Researcher: The surface this nanobody covers is an exposed strand near the N-terminus of a sulfurtransferase TusA family protein from Actinomycetes, together with neighbouring strands and a nearby helix.

The target sequence is MADVVIDCLGEFCPMPVIKLNKAVEKAAPGTTIEILSDDEGSKVDIPVWCRMRGQELVSQEARDGGWAFVVKVA

The starting nanobody is EVQLVESGGGLVQPGGSLRLSCAASGRSFSSYNMAWFRQAPGQEREFVAGIHRTGYSTLYADSVRGRFTNSRDNSKNTLYLQMNSLRAEDTAVYYCAAIKSSILDKDDLRELAKYWGQGTLVTVSS

A model of the two together, with the target as the first chain:
């Protein structure tokens, strides 16, 4: 489904945003990145990061043990 | 250490289906991301499909998207590849691989794979 999957389960802020930023920097426009996090801060940090960096947050879904955020690279 | 054994390969007509299995033994299967690769004669192993250790997130090569479904059952330590609408170009030895990495990017997975199976041959021919 996604082009890249980043597993941040068990990682604490700011690691999910750092890994997302690195993946977006190397990706071509249109790439879909799914980032998995169980850190409560990510529910705020990832949407805020996407808005500030002009990236599209396609979806945010609850999953067993956390959340999956799908970002489409602009 | 993880040992991986693929099965389910065989001869099938174009348009047919096969289901491959990869049985894992050794250390915890559920801690590894898994992938399928394939290798035709004279080619490098190419990525086919990847799946996150939880089973919820999957990746596919463009050439198989919509035709192949990658899945896993962590209670049975088994990885599956359902292959539908098979074409002659799908003829290859198929390998499963175990990957210990926080990032699944199809361009990197071959180099990051820690354990490999011995392969199962799929031949698509009329």
């Amino acid at each position: 489904m996604a082009d890249v999957v980043i597993d941040c389960l068990g990682e604490f802020c700011p690691m999910p945003v750092i890994k997302l930023n690195k993946a977006v920097e190397k990706a071509a426009p249109g790439t879909t990145i799914e980032i998995l996090s169980d850190d409560e801060g990510s529910k705020v940090d990832i949407p805020v990061w996407c808005r500030m960096r002009g990236q599209e947050l396609v979806s945010q879904e609850a999953r067993d043990g956390g959340w999956a955020f799908v970002v489409k690279v602009a | 250490e993880v040992q991986l054994v693929e099965s389910g390969g065989g001869l099938v007509q174009p348009g047919g289906s096969l289901r491959l299995s990869c049985a894992a033994s050794g250390r915890s299967f559920s801690s590894y991301n898994m992938a399928w690769f394939r290798q035709a004669p004279g080619q490098e192993r190419e990525f086919v499909a990847g799946i996150h250790r939880t089973g919820y997130s999957t990746l596919y090569a463009d050439s198989v998207r919509g035709r192949f479904t990658n899945s896993r059952d962590n209670s049975k330590n088994t990885l599956y590849l359902q292959m539908n609408s098979l074409r002659a170009e799908d003829t290859a030895v198929y390998y499963c691989a175990a990957i210990k990495s926080s990032i699944l990017d199809k361009d990197d997975l071959r180099e990051l794979a820690k354990y490999w199976g011995q392969g199962t041959l799929v031949t698509v021919s009329s």

How do they meet?

Modeller: Every structure and outcome here is computed, with no binding measured. Numbering runs sequentially along each chain, without an antibody scheme. The binder's CDR3 pairs backbone to backbone with the target's Val5 and Asp7. From CDR2, His52 and Arg53 engage that same aspartate, while Leu59 rests on the target's Asp3, Val4 and Val5.

Researcher: What about Thr54→Gly + Asp105→Tyr? The binder's Thr54 only grazes the target's Leu9, while Asp105 lies against Val4 and forms a salt bridge with Lys26.

Modeller: That variant is expected to reduce affinity sharply, and no reliable binding arrangement emerges. Tyrosine cannot supply the salt bridge and glycine may loosen CDR2, but their effects cannot be separated.

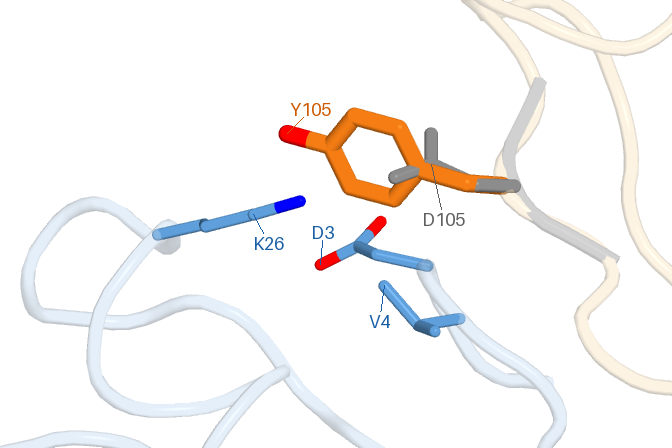
Asp105→Tyr beside the target's Asp3, Val4 and Lys26, with the old side chain gray, the new one orange and target residues blue. The close-ups each come from a single predicted structure, whose polar contacts are dashed; the discussion ignores those that don't recur across predictions.

Researcher: And Arg53→Asn + Tyr56→Phe + Leu104→Phe? Arg53 pairs with the target's Asp7, Tyr56 leans on Arg63 and Asp64, and Leu104 meets Val5 through backbone and side chain.

Modeller: A large reduction in affinity is expected, with the binder's placement uncertain. Asparagine lacks the charge that complements Asp7, and a ring at 104 may fit poorly against Val5.

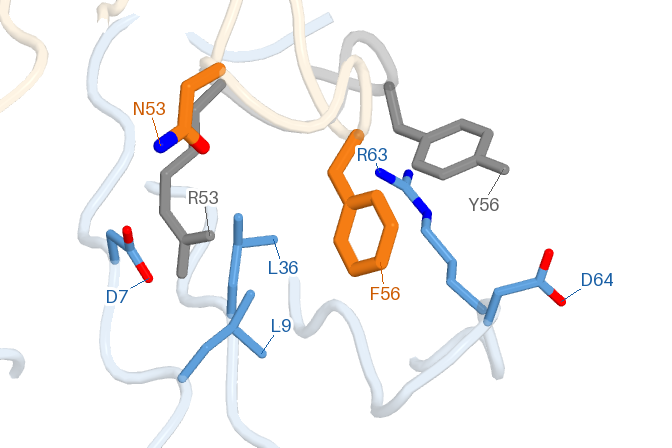
Tyr56→Phe and Arg53→Asn near the target's Asp7, Arg63 and Asp64.

Researcher: Tyr56→Lys + Asp108→Met replaces the ring on the target's Arg63 and Asp64, and another salt bridge to its Lys26.

Modeller: The pair is expected to reduce affinity greatly, leaving no dependable model of the complex. Lysine might be repelled by Arg63, and methionine offers Lys26 no charge.

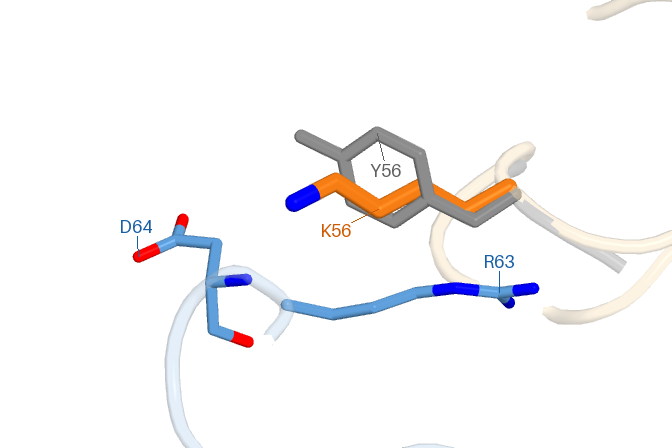
Tyr56→Lys overlaid on the earlier pose, with the target's Arg63 and Asp64.

Researcher: What of Ser57→Phe + Asp108→Tyr? Ser57 touches the target's Val5 and hydrogen-bonds to Glu34 and Arg63, while Asp108 pairs with Lys26.

Modeller: Predicted affinity falls steeply, and the binder finds no clear position. Phenylalanine cannot make serine's hydrogen bonds and probably crowds that site, though the lost charge at 108 may contribute.

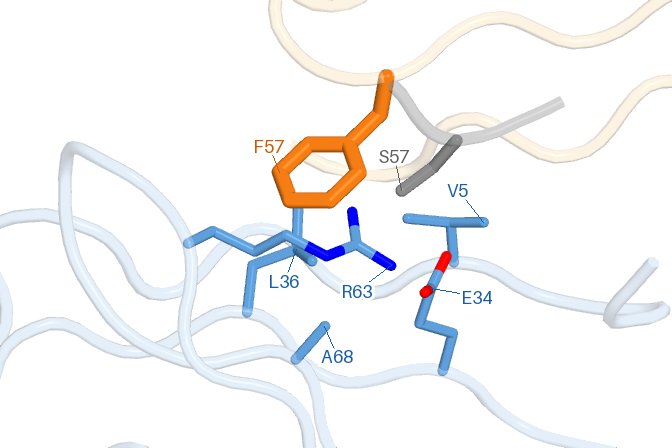
Ser57→Phe near the target's Val5, Glu34 and Arg63.

Researcher: How about Ser102→Gln + Asp105→Asn? Ser102 hydrogen-bonds to the target's Asp7 backbone and to Lys19, while Asp105 contacts Val4 and Lys26.

Modeller: This is expected to enhance affinity, and it becomes the running best. Gln102 keeps serine's bonds, adds hydrogen bonds to Glu11 and the Asp7 backbone, and rests against Asp7 and Lys19. Asn105 stays on Val4, but both salt bridges to Lys26 disappear. The binder's Tyr60 and Arg65 now touch the target's Met1, while Thr58 loses its backbone bond there. Glutamine's longer reach, with an amide that both donates and accepts hydrogen bonds, plausibly explains the gain, although neither mutation is tested alone.

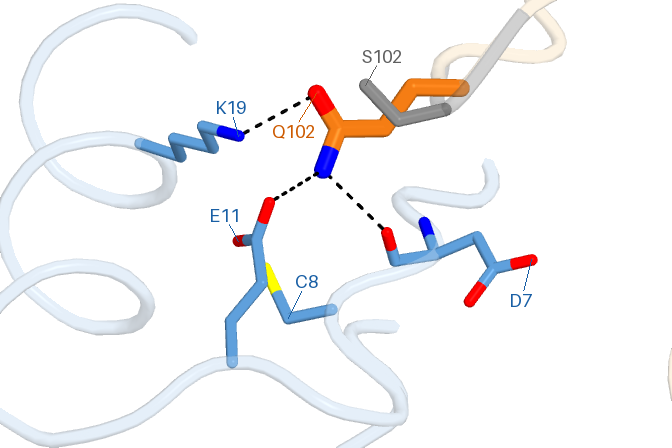
Ser102→Gln among the target's Asp7, Glu11 and Lys19.

Researcher: From that design, what does Tyr56→Gly + Gln102→Gly do? Tyr56 sits on the target's Arg63 and Asp64, and Gln102 links Asp7, Glu11 and Lys19.

Modeller: It is expected to reduce affinity. Gly56 makes a backbone hydrogen bond to Arg63, but Gly102 retains only the backbone pairing with Asp7. Losing glutamine's network is the likelier cost.

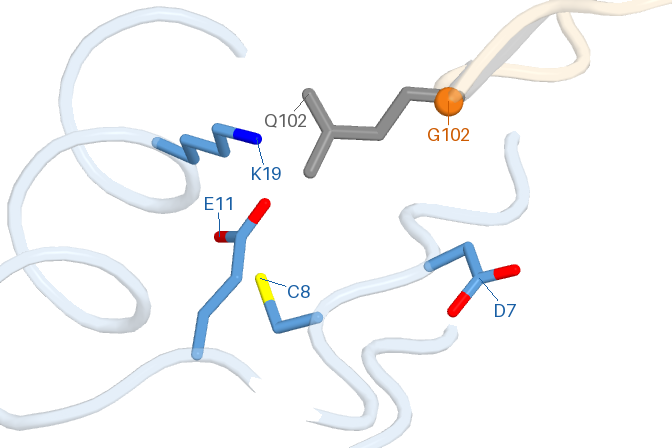
Gln102→Gly with the target's Asp7, Glu11 and Lys19.

Researcher: Consider Arg53→Ala + Ser57→Thr + Lys106→Arg. Arg53 and Lys106 form salt bridges with the target's Asp7 and Asp3, and Ser57 contacts Val5, Glu34 and Arg63.

Modeller: Affinity is expected to drop heavily, with no convincing arrangement. Two mutations are conservative, which casts suspicion on the lost arginine, but even threonine's extra methyl could crowd position 57.

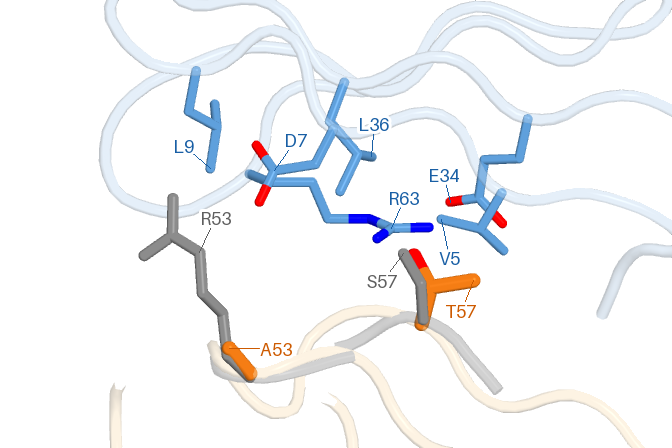
Ser57→Thr and Arg53→Ala overlaid on the earlier pose, near the target's Val5, Asp7, Glu34 and Arg63.

Researcher: And Gln102→Gly + Asn105→Asp? The glutamine reaches the target's Asp7, Glu11 and Lys19, and the asparagine touches Val4.

Modeller: Together they are expected to reduce affinity substantially. Gly102 again keeps just the backbone bond, and Asp105 lies on Val4 without regaining the Lys26 salt bridge. Nothing appears to compensate for the missing glutamine.

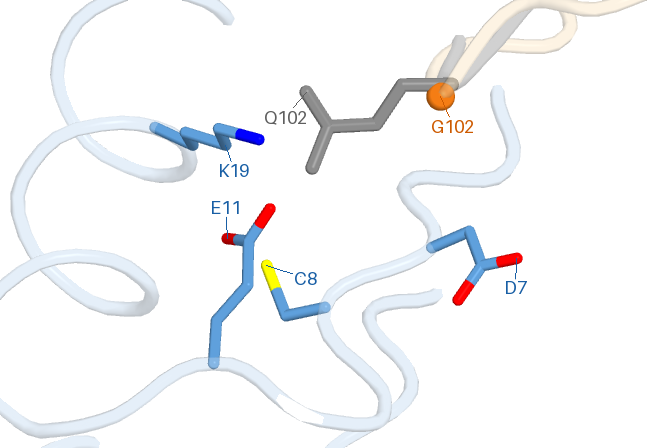
Gln102→Gly beside the target's Asp7, Cys8, Glu11 and Lys19.

Researcher: Arg53→Tyr + Leu104→Gly changes the partners of the target's Asp7 and Val5. What follows?

Modeller: A major loss of affinity is predicted, and the docking becomes unreliable. Tyrosine is uncharged, while glycine removes the hydrophobic cover over Val5 and may make the paired backbone too flexible.

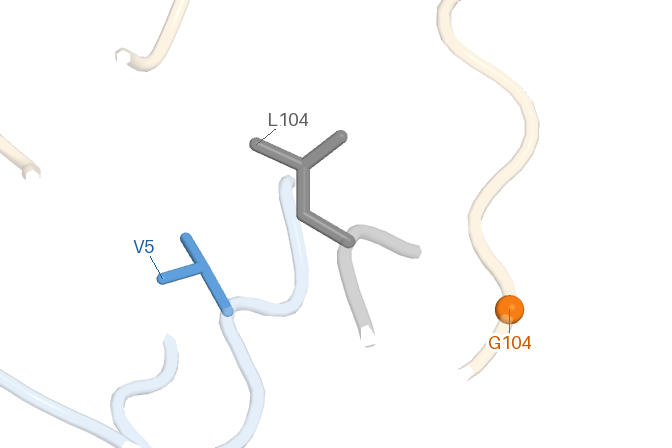
Leu104→Gly overlaid on the earlier pose, with the target's Val5.

Researcher: What about Leu59→Arg + Lys106→Thr? Leu59 lies across the target's Asp3, Val4 and Val5, and Lys106 pairs with Asp3.

Modeller: These are expected to reduce affinity severely, yielding no trustworthy complex. Arginine would bring charge against two valines, and threonine cannot keep the salt bridge. Either could be responsible.

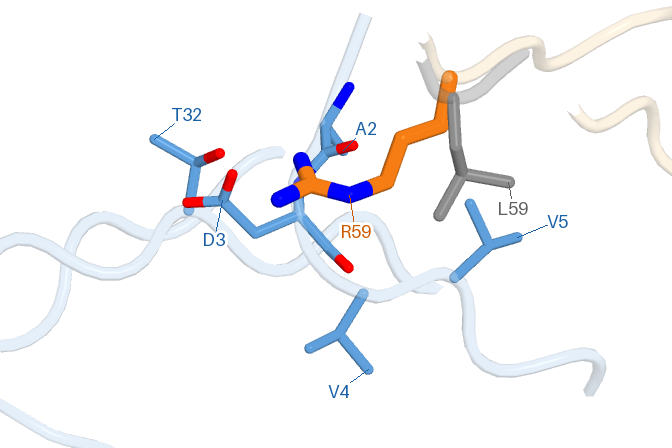
Leu59→Arg overlaid on the earlier pose, near the target's Asp3, Val4 and Val5.

Researcher: Take Tyr56→Gly + Asn105→Asp + Leu112→Asp. Tyr56 contacts the target's Arg63 and Asp64, Asn105 touches Val4, and Leu112 has no consistent partner.

Modeller: Expected affinity is much lower. Gly56 bonds to Arg63 through its backbone, Asp105 stays on Val4, and Asp112 makes no lasting contact. Elsewhere, Thr58 loses a backbone bond to the target's Ala2, and Gln102 loses its bond to Glu11 and its extra bond to the Asp7 backbone. Perhaps Leu112 supports the shape of CDR3, so replacing it with a charge acts at a distance.

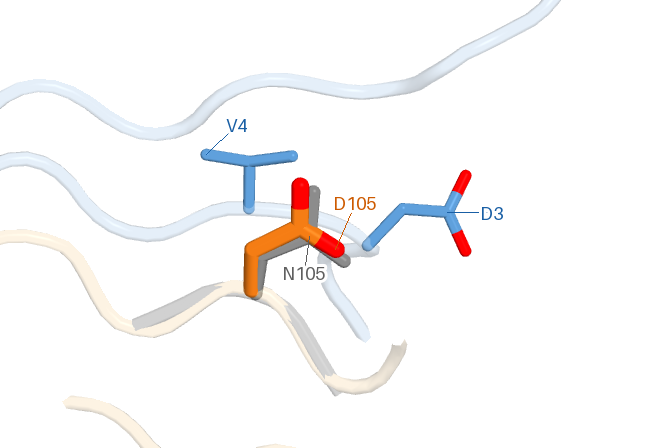
Asn105→Asp beside the target's Asp3 and Val4.

Researcher: And Gln102→Gly + Asn105→Asp + Asp107→Asn? The first two contact the target's Asp7, Glu11, Lys19 and Val4, while Asp107 has no regular contact.

Modeller: The variant is expected to reduce affinity. Gly102 keeps only its backbone bond, Asp105 touches Val4, and Asn107 gains no partner. Still, the loss is milder than with the first two mutations alone, suggesting that Asn107 helps here in a way the contacts don't explain.

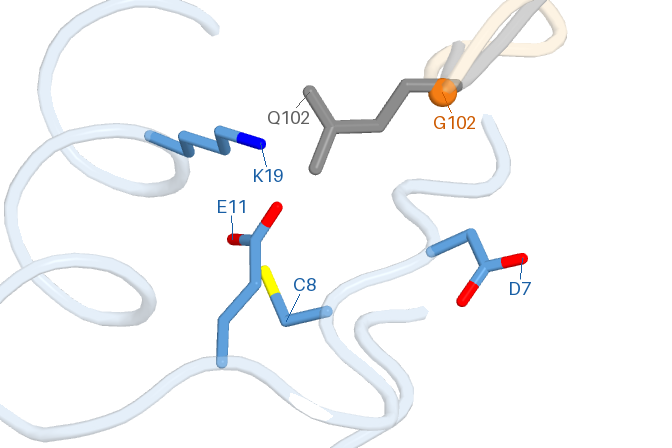
Gln102→Gly near the target's Asp7, Glu11 and Lys19.

Researcher: How does Gln102→Thr + Asn105→Asp + Leu112→Asp fare? Again Gln102 spans the target's Asp7, Glu11 and Lys19, Asn105 meets Val4, and Leu112 has no stable partner.

Modeller: It is expected to reduce affinity drastically, and the binding position is unresolved. Threonine is probably too short to reproduce glutamine's bonds, and Asp112 may again disturb the loop.

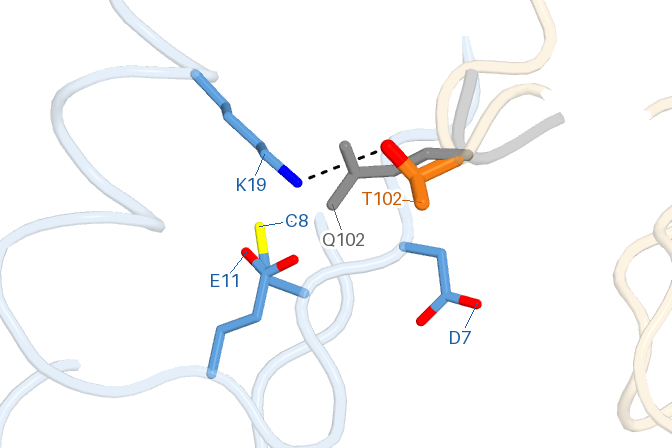
Gln102→Thr with the target's Asp7, Glu11 and Lys19.

Researcher: What about Arg53→Asp + Ser57→Trp + Leu59→Arg? Arg53 pairs with the target's Asp7, Ser57 bonds to Glu34 and Arg63, and Leu59 covers Asp3 through Val5.

Modeller: Predicted affinity plunges, with no credible placement. Aspartate would repel Asp7, tryptophan is very bulky for a serine site, and arginine suits the valines poorly, so no single cause stands out.

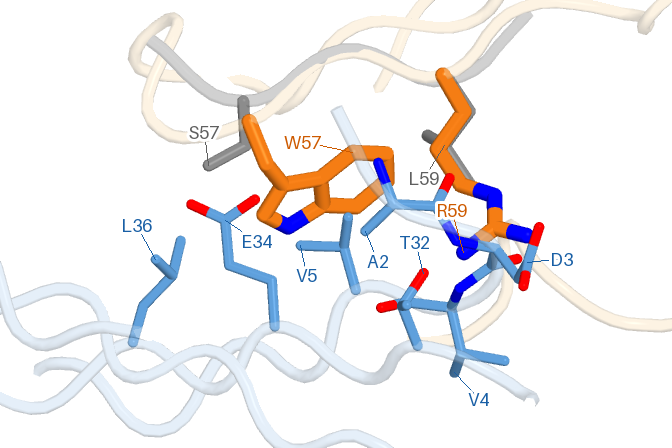
Ser57→Trp and Leu59→Arg overlaid on the earlier pose, near the target's Val4, Val5 and Glu34.

Researcher: And Ser57→His + Leu59→Arg + Leu104→Ile? All three original residues touch the target's Val5, and Ser57 also bonds to Glu34 and Arg63.

Modeller: Here a large reduction in affinity is expected, and the complex is poorly defined even with Arg53 intact. Reshaping three side chains around one valine probably spoils their fit.

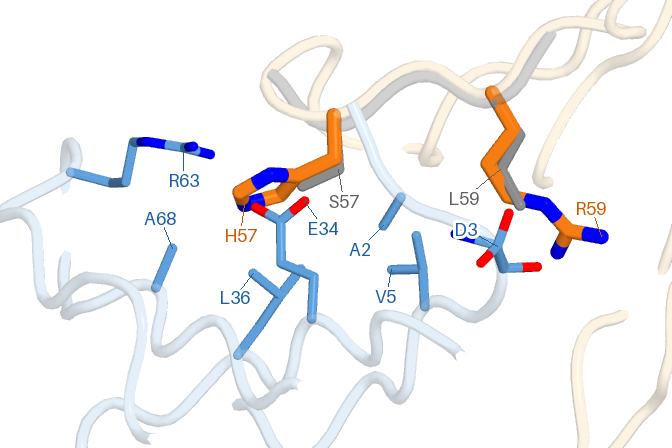
Ser57→His and Leu59→Arg overlaid on the earlier pose, near the target's Val5, Glu34 and Arg63.

Researcher: What of Tyr56→Gly + Asn105→Asp + Asp107→Asn? Tyr56 rests on the target's Arg63 and Asp64, Asn105 touches Val4, and Asp107 has no consistent partner.

Modeller: This combination is expected to enhance affinity and becomes the running best. Gly56 makes its backbone bond to Arg63, Asp105 stays on Val4, and Asn107 has no lasting contact, while Gln102 keeps its network. The same mutations at 56 and 105 fared poorly alongside Leu112→Asp, so context matters. Removing a charge at 107 may ease repulsion within an acidic loop, but that is an inference.

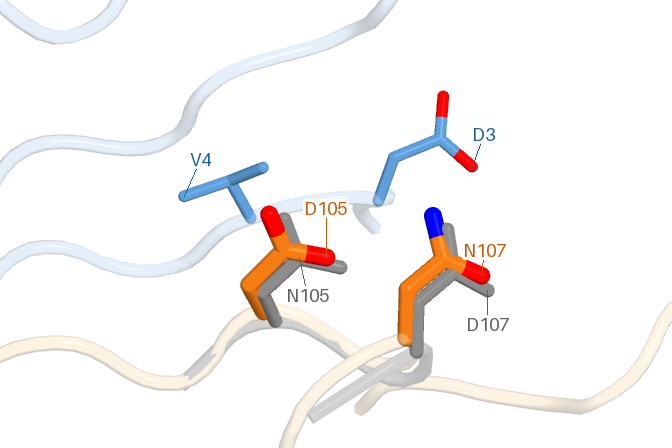
Asn105→Asp and Asp107→Asn near the target's Asp3 and Val4.

Researcher: Which design is best overall?

Modeller: That one. It carries Tyr56→Gly + Ser102→Gln + Asp107→Asn, with position 105 back at aspartate. It is expected to enhance affinity greatly over the start, though its modelled interface is only moderately certain.

Its sequence is EVQLVESGGGLVQPGGSLRLSCAASGRSFSSYNMAWFRQAPGQEREFVAGIHRTGGSTLYADSVRGRFTNSRDNSKNTLYLQMNSLRAEDTAVYYCAAIKSQILDKNDLRELAKYWGQGTLVTVSS

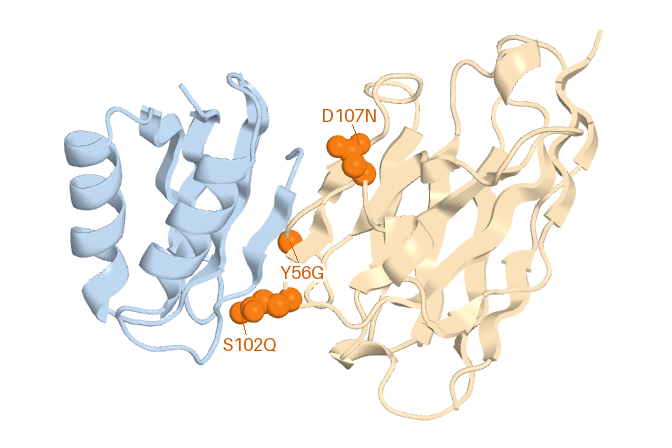
The final complex, with the target pale blue, the binder pale orange and side chains that differ from the start as orange spheres.

Researcher: So what does this target want from a binder?

Modeller: The predictions favor backbone pairing along its exposed strand, with the binder's Gln102, Leu104 and Lys106 meeting the target's Asp7, Val5 and Asp3. They favor a long, neutral polar side chain at 102 that reaches Glu11 and Lys19, positive charges at 53 and 106 facing the aspartates, and His52 against Asp7 and Leu36. Leucines at 59 and 104 cover Val5, and a small serine at 57 bonds to Glu34 and Arg63. Position 56 can do without a ring, neutral asparagine seems helpful at 107, and salt bridges to the target's Lys26 appear dispensable.

The predictions disfavor shortening Gln102, replacing Arg53 or Leu104, enlarging Ser57, and putting arginine at 59 or aspartate at 112. Those mutations always came with others, so each warning rests on a pattern across variants.